Designing a nanobody against bacterial thioredoxin

Our target is a bacterial thioredoxin, a small protein that reduces disulfide bonds using a pair of cysteines. Every structure and outcome here is predicted by computer, and none has been tested experimentally.

The target sequence: MSDKAVELNDDNFEESIKSGKVVLVDFWAEWCGPCKMLTPIIDELAKDFEGKAIISKVNVDNSPNIAQKYSIRSIPSILFFKDGNVEEQMVGVVPKEEITKTINDLM

The starting nanobody: EVQLVESGGGLVQAGGSLRLFCAASGFTLGNSIIAWLRQAPGKRREWVALIDKDGSTEYADSVKDRFTISRDNAKNTVSLQMNSLKPEDTAIYFCARLDDSLELLWGQGTQVTVSS

Predicted structure:
Amino acid sequence: MSDKAVELNDDNFEESIKSGKVVLVDFWAEWCGPCKMLTPIIDELAKDFEGKAIISKVNVDNSPNIAQKYSIRSIPSILFFKDGNVEEQMVGVVPKEEITKTINDLM
Amino acid sequence: EVQLVESGGGLVQAGGSLRLFCAASGFTLGNSIIAWLRQAPGKRREWVALIDKDGSTEYADSVKDRFTISRDNAKNTVSLQMNSLKPEDTAIYFCARLDDSLELLWGQGTQVTVSS
């Protein structure tokens, strides 16, 4: 079970993106069908990168201020953080290989 | 200007009914995914109902069998029929849209208050 994406919210978001690891953040909503198509890919990545990168998600309904801060206007959106800064962004259902390459390039 | 405008909120006694409307202005809803969300005082915003592109619907367990979401493309609206209302349904109700380009749009909300 530790191979699932970490849920981030107002309580832990800033700590996580400043951890020193690459942090992937999947912005999603419960009612978003395309977001659910991405979920199994994100869960596989959480398993693949356990201990190497932080694979996480933010529910935009529960944490609208985080979504607003990063100007999330589309979902699903994937943001890649390094040292608290956004380094890359992807929108929509993206192949696992493309996401994996991006994480590895940032590590 | 592109926006979603909710209406139909108000004060109702427990056991009563209300119908909320979500109207699109400046664009056509078409078959966009539309959700109703709510935020009760001191709580996080939660989804309650959705209507998908193919017209299929889903409901949160807390409102299932009491709420019905419907689309009216001729009026460019989506509605939420709320029956058997409980004080726990008191919240600001928002509609949201996700279009084919995955663009997310939120309404400003309408207050529903259910008195005991």
């Amino acid at each position: 079970m530790s191979d699932k994406a970490v849920e981030l919210n107002d309580d832990n978001f800033e700590e996580s993106i400043k951890s020193g690891k690459v942090v992937l953040v999947d912005f999603w909503a419960e009612w978003c069908g395309p977001c659910k198509m991405l979920t199994p890919i994100i869960d596989e990545l959480a398993k693949d990168f356990e201990g190497k990168a932080i694979i996480s998600k933010v529910n935009v309904d529960n944490s609208p201020n985080i979504a607003q801060k990063y100007s999330i206007r589309s979902i699903p959106s994937i943001l890649f953080f390094k040292d608290g800064n956004v380094e890359e962004q992807m929108v929509g259902v993206v192949p696992k290989e493309e996401i994996t390459k991006t994480i590895n390039d940032l590590m | 200007e592109v926006q979603l405008v909710e209406s139909g909120g108000g004060l109702v006694q427990a056991g009563g009914s209300l119908r909320l409307f979500c109207a699109a202005s400046g664009f056509t809803l078409g078959n966009s995914i539309i959700a109703w969300l709510r935020q009760a005082p001191g709580k996080r915003r939660e989804w309650v109902a959705l209507i998908d592109k193919d017209g299929s619907t889903e409901y949160a367990d807390s409102v299932k069998d009491r709420f019905t979401i419907s689309r009216d493309n001729a009026k460019n609206t989506v509605s939420l029929q709320m029956n058997s209302l409980k004080p726990e349904d008191t919240a600001i109700y928002f509609c949201a849209r996700l279009d084919d380009s995955l663009e997310l749009l939120w309404g400003q909300g309408t207050q529903v208050t259910v008195s005991s």

Residues are numbered sequentially along each chain, not by an antibody scheme. The site surrounds the target's exposed Trp31, with Pro34 and the loop from Arg73 to Ile75 on one side, and Val60 to Asn62 on the other. The nanobody meets it with its framework and its variable loops, CDR1 to CDR3. Mutations are always in the binder, and each candidate is built on the current lead, initially the starting design.

Do Leu102 to Gln and Glu103 to Phe, both in CDR3, make the predicted association less stable? Yes, much less. Leu102 rests on the target's Pro34 and forms a backbone hydrogen bond with Ile75, while Glu103 only grazes Arg73 and Ser74. The candidate has no reliable pose, so we cannot see which change does the harm.

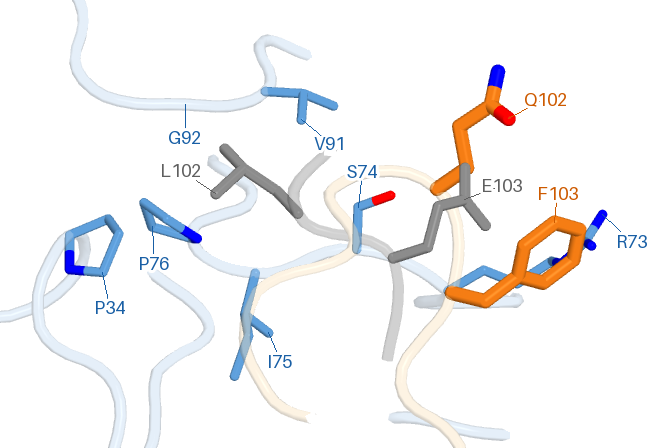
Leu102 to Gln and Glu103 to Phe are overlaid on the lead's pose near target Pro34 and Arg73 to Pro76, with old side chains gray, new ones orange and target residues blue. Each close-up shows one of several predicted models, with close polar atoms joined by dashes; a bond that most other predictions lack is treated as absent in the text.

After Ile33 to Val and Leu104 to Glu, is the binder expected to attach better? No, far less well. Ile33 in CDR1 and Leu104 in CDR3 both lie against the target's Trp31, and Leu104 also contacts Ile75 and hydrogen-bonds to Arg73, backbone to backbone. No dependable pose emerges, perhaps because glutamate brings a charge into these greasy surroundings.

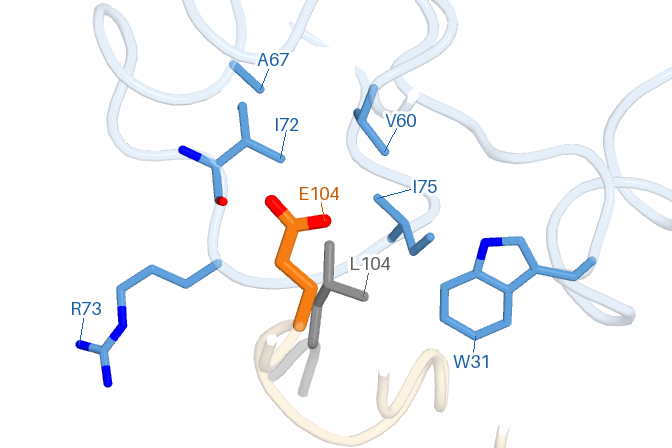
Leu104 to Glu is overlaid on the lead's pose near target Trp31, Arg73 and Ile75.

Do Glu58 to Gln and Leu102 to Asp bring stronger predicted binding? No, it weakens greatly, and the pose becomes uncertain. Glu58 in CDR2 only brushes the target's Lys36. Aspartate at 102 may be costly to strip of water beside the target's Pro34, though neither mutation is tested alone.

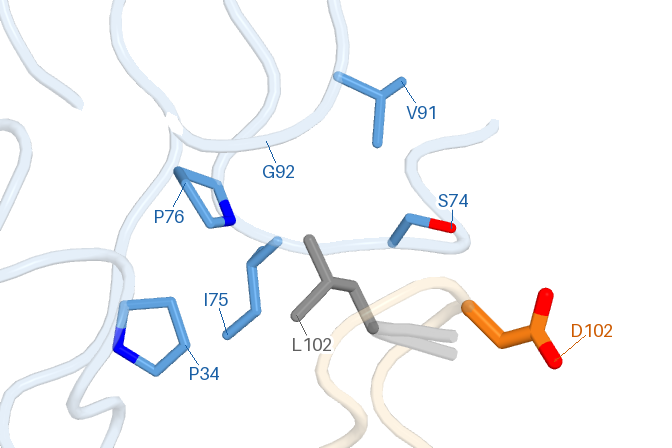
Leu102 to Asp is overlaid on the lead's pose near target Pro34 and Ile75.

Is a candidate with Ala96 to Met and Leu102 to Val predicted to bind less well? Yes, by a wide margin, with no convincing pose. Both new residues are nonpolar, so shape may be the issue. Ala96, at the base of CDR3, touches the target's Trp31 with just a methyl group, and methionine needs much more room.

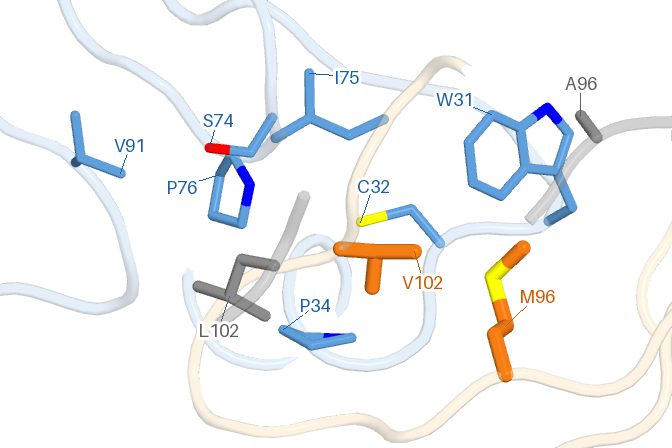
Leu102 to Val and Ala96 to Met appear with target Trp31, Pro34 and Ile75.

Do Ile33 to Tyr and Glu58 to Lys destabilize the modelled complex? No, it becomes more stable. Where isoleucine met the target's Trp31, tyrosine lies against Gly33 and Pro34, and aromatic rings often pair well with proline. Lys58 sits near the like-charged target Lys36, which hardly explains a gain. Both mutations carry forward in the new lead.

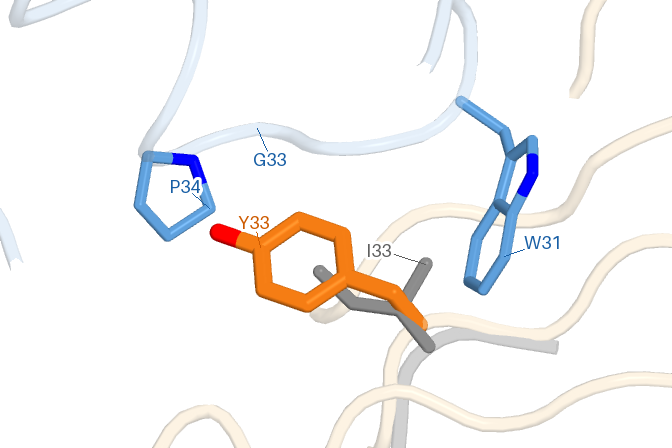
Ile33 to Tyr appears with target Trp31, Gly33 and Pro34.

With Leu50 to Phe and Leu102 to Gly, does the binder attach better in the model? Yes, far better. In CDR2, Leu50 touches the target's Trp31, and the broader phenylalanine covers Glu30 too. Gly102 gives up the Pro34 contact and a hydrogen bond to Ser74, but keeps the backbone bond to Ile75. The binder's framework Arg45 also gains hydrogen bonds to the Asp61 backbone and to Asn62. Wider packing and a more flexible CDR3 may both contribute, and this candidate becomes the current lead.

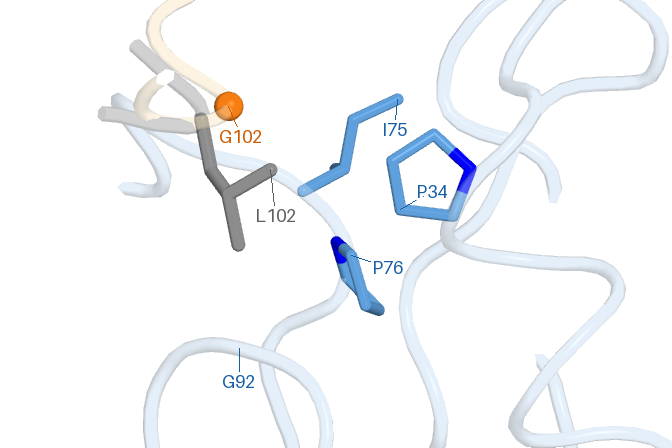
Leu102 to Gly appears with target Pro34, Ile75, Pro76 and Gly92.

Do Ala35 to Val and Ala96 to Phe strengthen predicted binding? No, it falls sharply, and no trustworthy pose remains. Ala35 in CDR1, like Ala96, touches the target's Trp31. These small residues probably leave a hollow for its ring, which larger ones would fill.

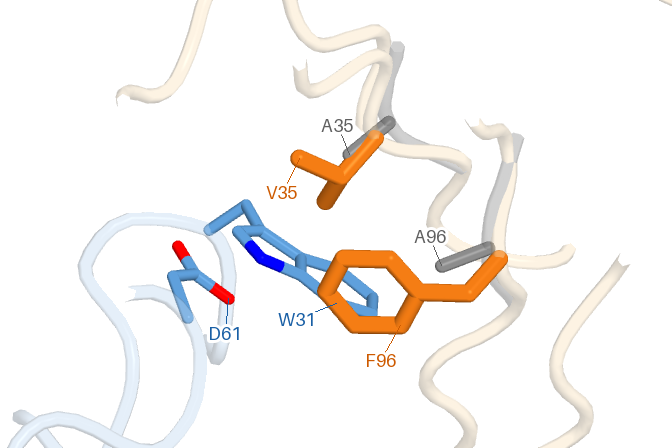
Ala35 to Val and Ala96 to Phe are overlaid on the lead's pose near target Trp31 and Asp61.

Should we expect poorer binding with Tyr33 to Thr and Leu98 to Met? No, predicted binding improves. Threonine sheds the tyrosine's packing on the target's Trp31, Gly33 and Pro34, and only skims Trp31. In CDR3, Met98 keeps leucine's contacts with Trp31 and Cys32 but loses Ile75. Meanwhile the framework's Trp106 gains contact with Trp31, and Arg45 with Pro64, so the binder may be settling more snugly overall. We carry both mutations forward.

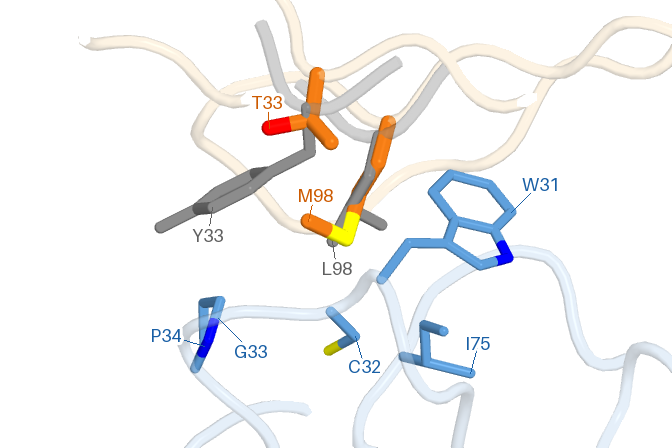
Leu98 to Met and Tyr33 to Thr appear with target Trp31 to Pro34 and Ile75.

Is the computed association less stable with Ser101 to Tyr and Leu104 to His? Yes, much less, and the pose is in doubt. Ser101 in CDR3 hardly reaches the target's Ser74. Histidine at 104, flat and polar, may fit poorly where leucine meets Trp31 and Ile75.

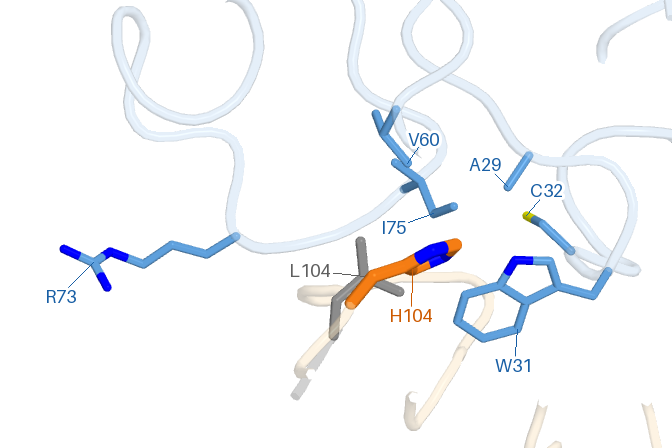
Leu104 to His is overlaid on the lead's pose near target Trp31, Val60 and Ile75.

Can Ala35 to Trp and Arg97 to Ser improve predicted attachment? No, it is far poorer, without a credible pose. Arg97 in CDR3 has only a glancing contact with the target's Trp31. At 35, the largest side chain of all probably competes with Trp31 for space.

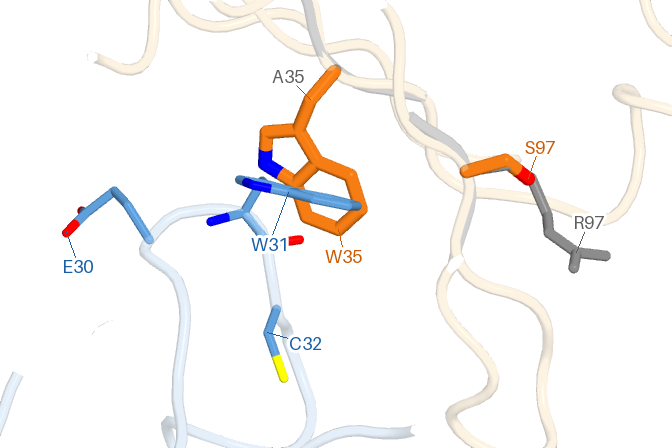
Ala35 to Trp and Arg97 to Ser are overlaid on the lead's pose near target Glu30 to Cys32.

Does stronger binding follow from Ala96 to Pro and Arg97 to Tyr? No, the prediction is much weaker, and the binder cannot be placed reliably. Both positions are next to the target's Trp31. Proline is compact, but it lacks a backbone hydrogen to donate and could distort the strand entering CDR3.

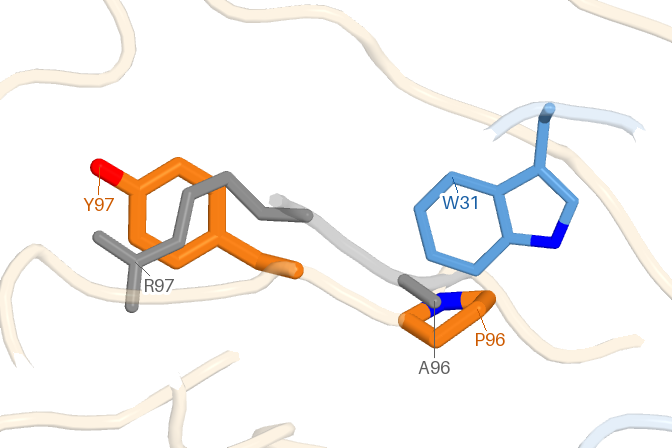
Ala96 to Pro and Arg97 to Tyr are overlaid on the lead's pose beside target Trp31.

Is the candidate with Gly102 to Leu and Leu104 to Pro expected to bind less well? Yes, far less well, with no settled pose. In the lead, these positions pair with the target's backbone at Ile75 and Arg73. Earlier leads accommodate Leu102, so suspicion falls on proline, which cannot donate a backbone hydrogen bond.

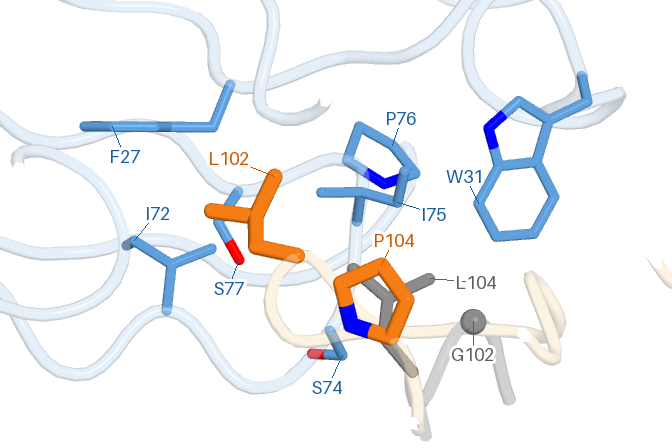
Gly102 to Leu and Leu104 to Pro are overlaid on the lead's pose near target Trp31 and Ile75.

Do Ala96 to Met and Glu103 to Asp loosen the predicted association? Yes, greatly, and the pose is unreliable. Glu103 merely skims the target's Arg73 and Ser74, and aspartate keeps its charge. Crowding of Trp31 by methionine is the likelier cause, since this mutation fares badly with another partner too.

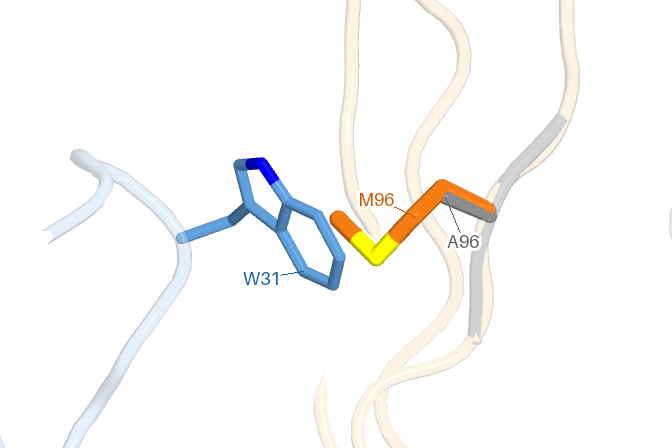
Ala96 to Met is overlaid on the lead's pose beside target Trp31.

Is attachment predicted to be better after Ala35 to Val and Asp52 to Met? No, it is much worse, with no clear pose. Asp52 in CDR2 has no consistent contact with the target, which suggests that even valine may be too big at 35, beside Trp31.

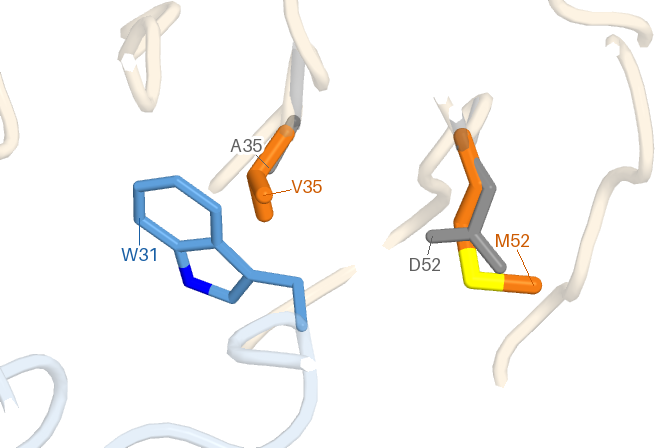
Ala35 to Val and Asp52 to Met are overlaid on the lead's pose beside target Trp31.

Do Gly102 to Ser and Leu104 to Tyr tighten modelled binding? No, it weakens steeply, and the placement is uncertain. Serine restricts the backbone that pairs with the target's Ile75, and tyrosine may overfill leucine's place against Trp31 and Ile75.

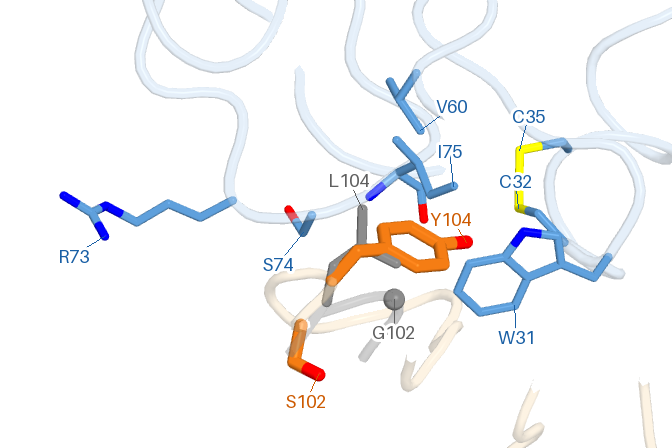
Leu104 to Tyr and Gly102 to Ser are overlaid on the lead's pose near target Trp31 and Arg73 to Ile75.

Does a candidate with Asp52 to Asn and Ala96 to Ile bind less well in the model? Yes, less well. Asn52 brushes the target's Trp31, Ile96 packs against it as alanine does, and the binder's Lys58 gains a salt bridge to Glu30. But the binder's Trp106 loses Trp31, perhaps because isoleucine pushes the rings apart.

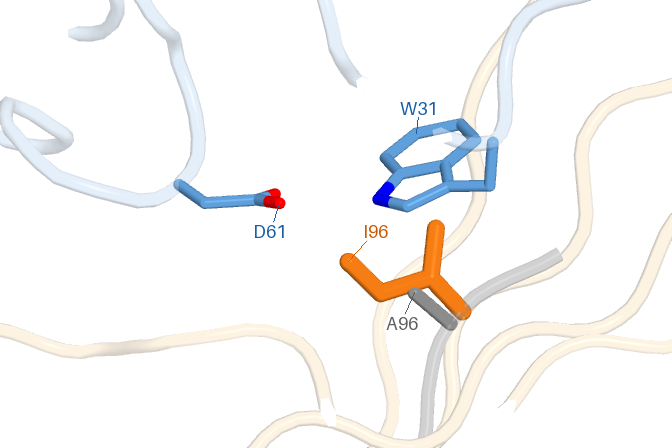
Ala96 to Ile appears with target Trp31 and Asp61.

Do Arg97 to Tyr and Gly102 to Arg reduce the predicted stability of the complex? Yes, greatly. Tyr97, like the arginine, only grazes the target's Trp31. Arg102 keeps the backbone bond and adds packing on Pro34 and Ile75, while Leu104 gains packing on Arg73. The binder's Trp106 again loses Trp31, but the contacts do not fully explain so large a drop.

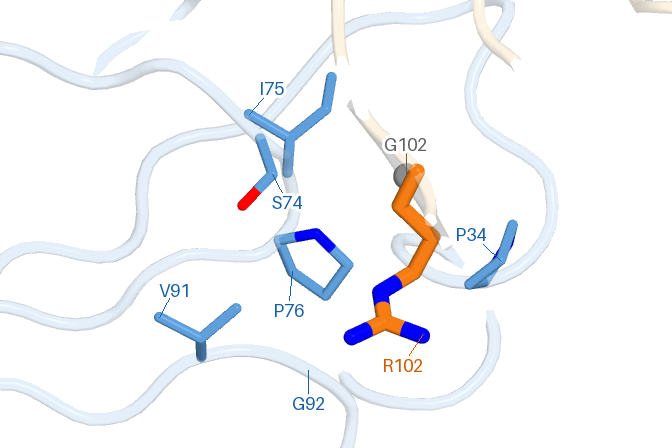
Gly102 to Arg appears with target Pro34, Ser74, Ile75 and Pro76.

Is the binder expected to attach better with Asp52 to Ser and Leu104 to Phe? No, far less well, and no firm pose is found. Asp52 makes no lasting target contact. Phenylalanine at 104 is nonpolar like leucine, so the space by the target's Trp31 and Ile75 probably demands the proper shape too.

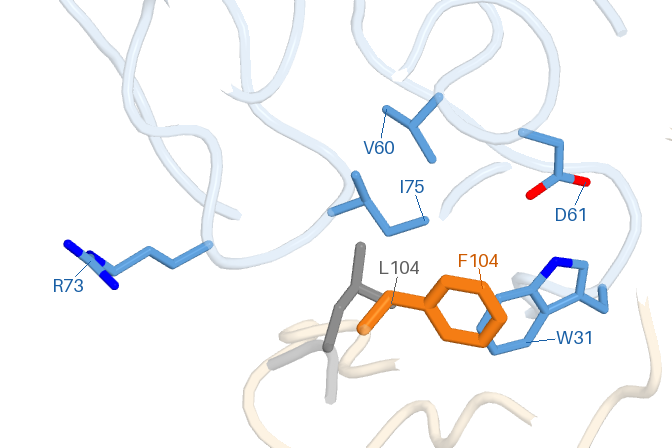
Leu104 to Phe is overlaid on the lead's pose near target Trp31, Val60 and Ile75.

The best design overall carries Thr33, Phe50, Lys58, Met98 and Gly102. It is predicted to bind far better than the start, with a confidently modelled interface.

Its sequence: EVQLVESGGGLVQAGGSLRLFCAASGFTLGNSTIAWLRQAPGKRREWVAFIDKDGSTKYADSVKDRFTISRDNAKNTVSLQMNSLKPEDTAIYFCARMDDSGELLWGQGTQVTVSS

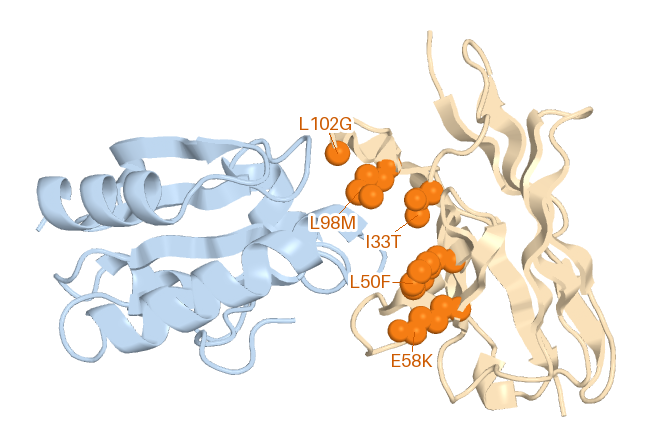
The whole final complex shows the target in pale blue, the binder in pale orange and the side chains that differ from the start as orange spheres.

So what does this target want? The predictions favor a nonpolar pocket around its Trp31, with small alanines at binder positions 35 and 96, and Phe50, Met98, Leu104 and Trp106 supplying the bulk. They favor backbone pairing from binder positions 102 and 104 to the target's Ile75 and Arg73, with glycine and leucine there in the best design. The framework completes the interface: Leu37 meets the target's Asp61, Trp47 meets Glu30, Arg44 forms a salt bridge with Asp11, and Arg45 hydrogen-bonds to Asp61 and Asn62.

The predictions argue against enlarging Ala35 or Ala96, and against charged or ring-bearing replacements for Leu104. Because mutations always come in pairs here, these preferences are inferences, firmest where a position gives the same result with different partners.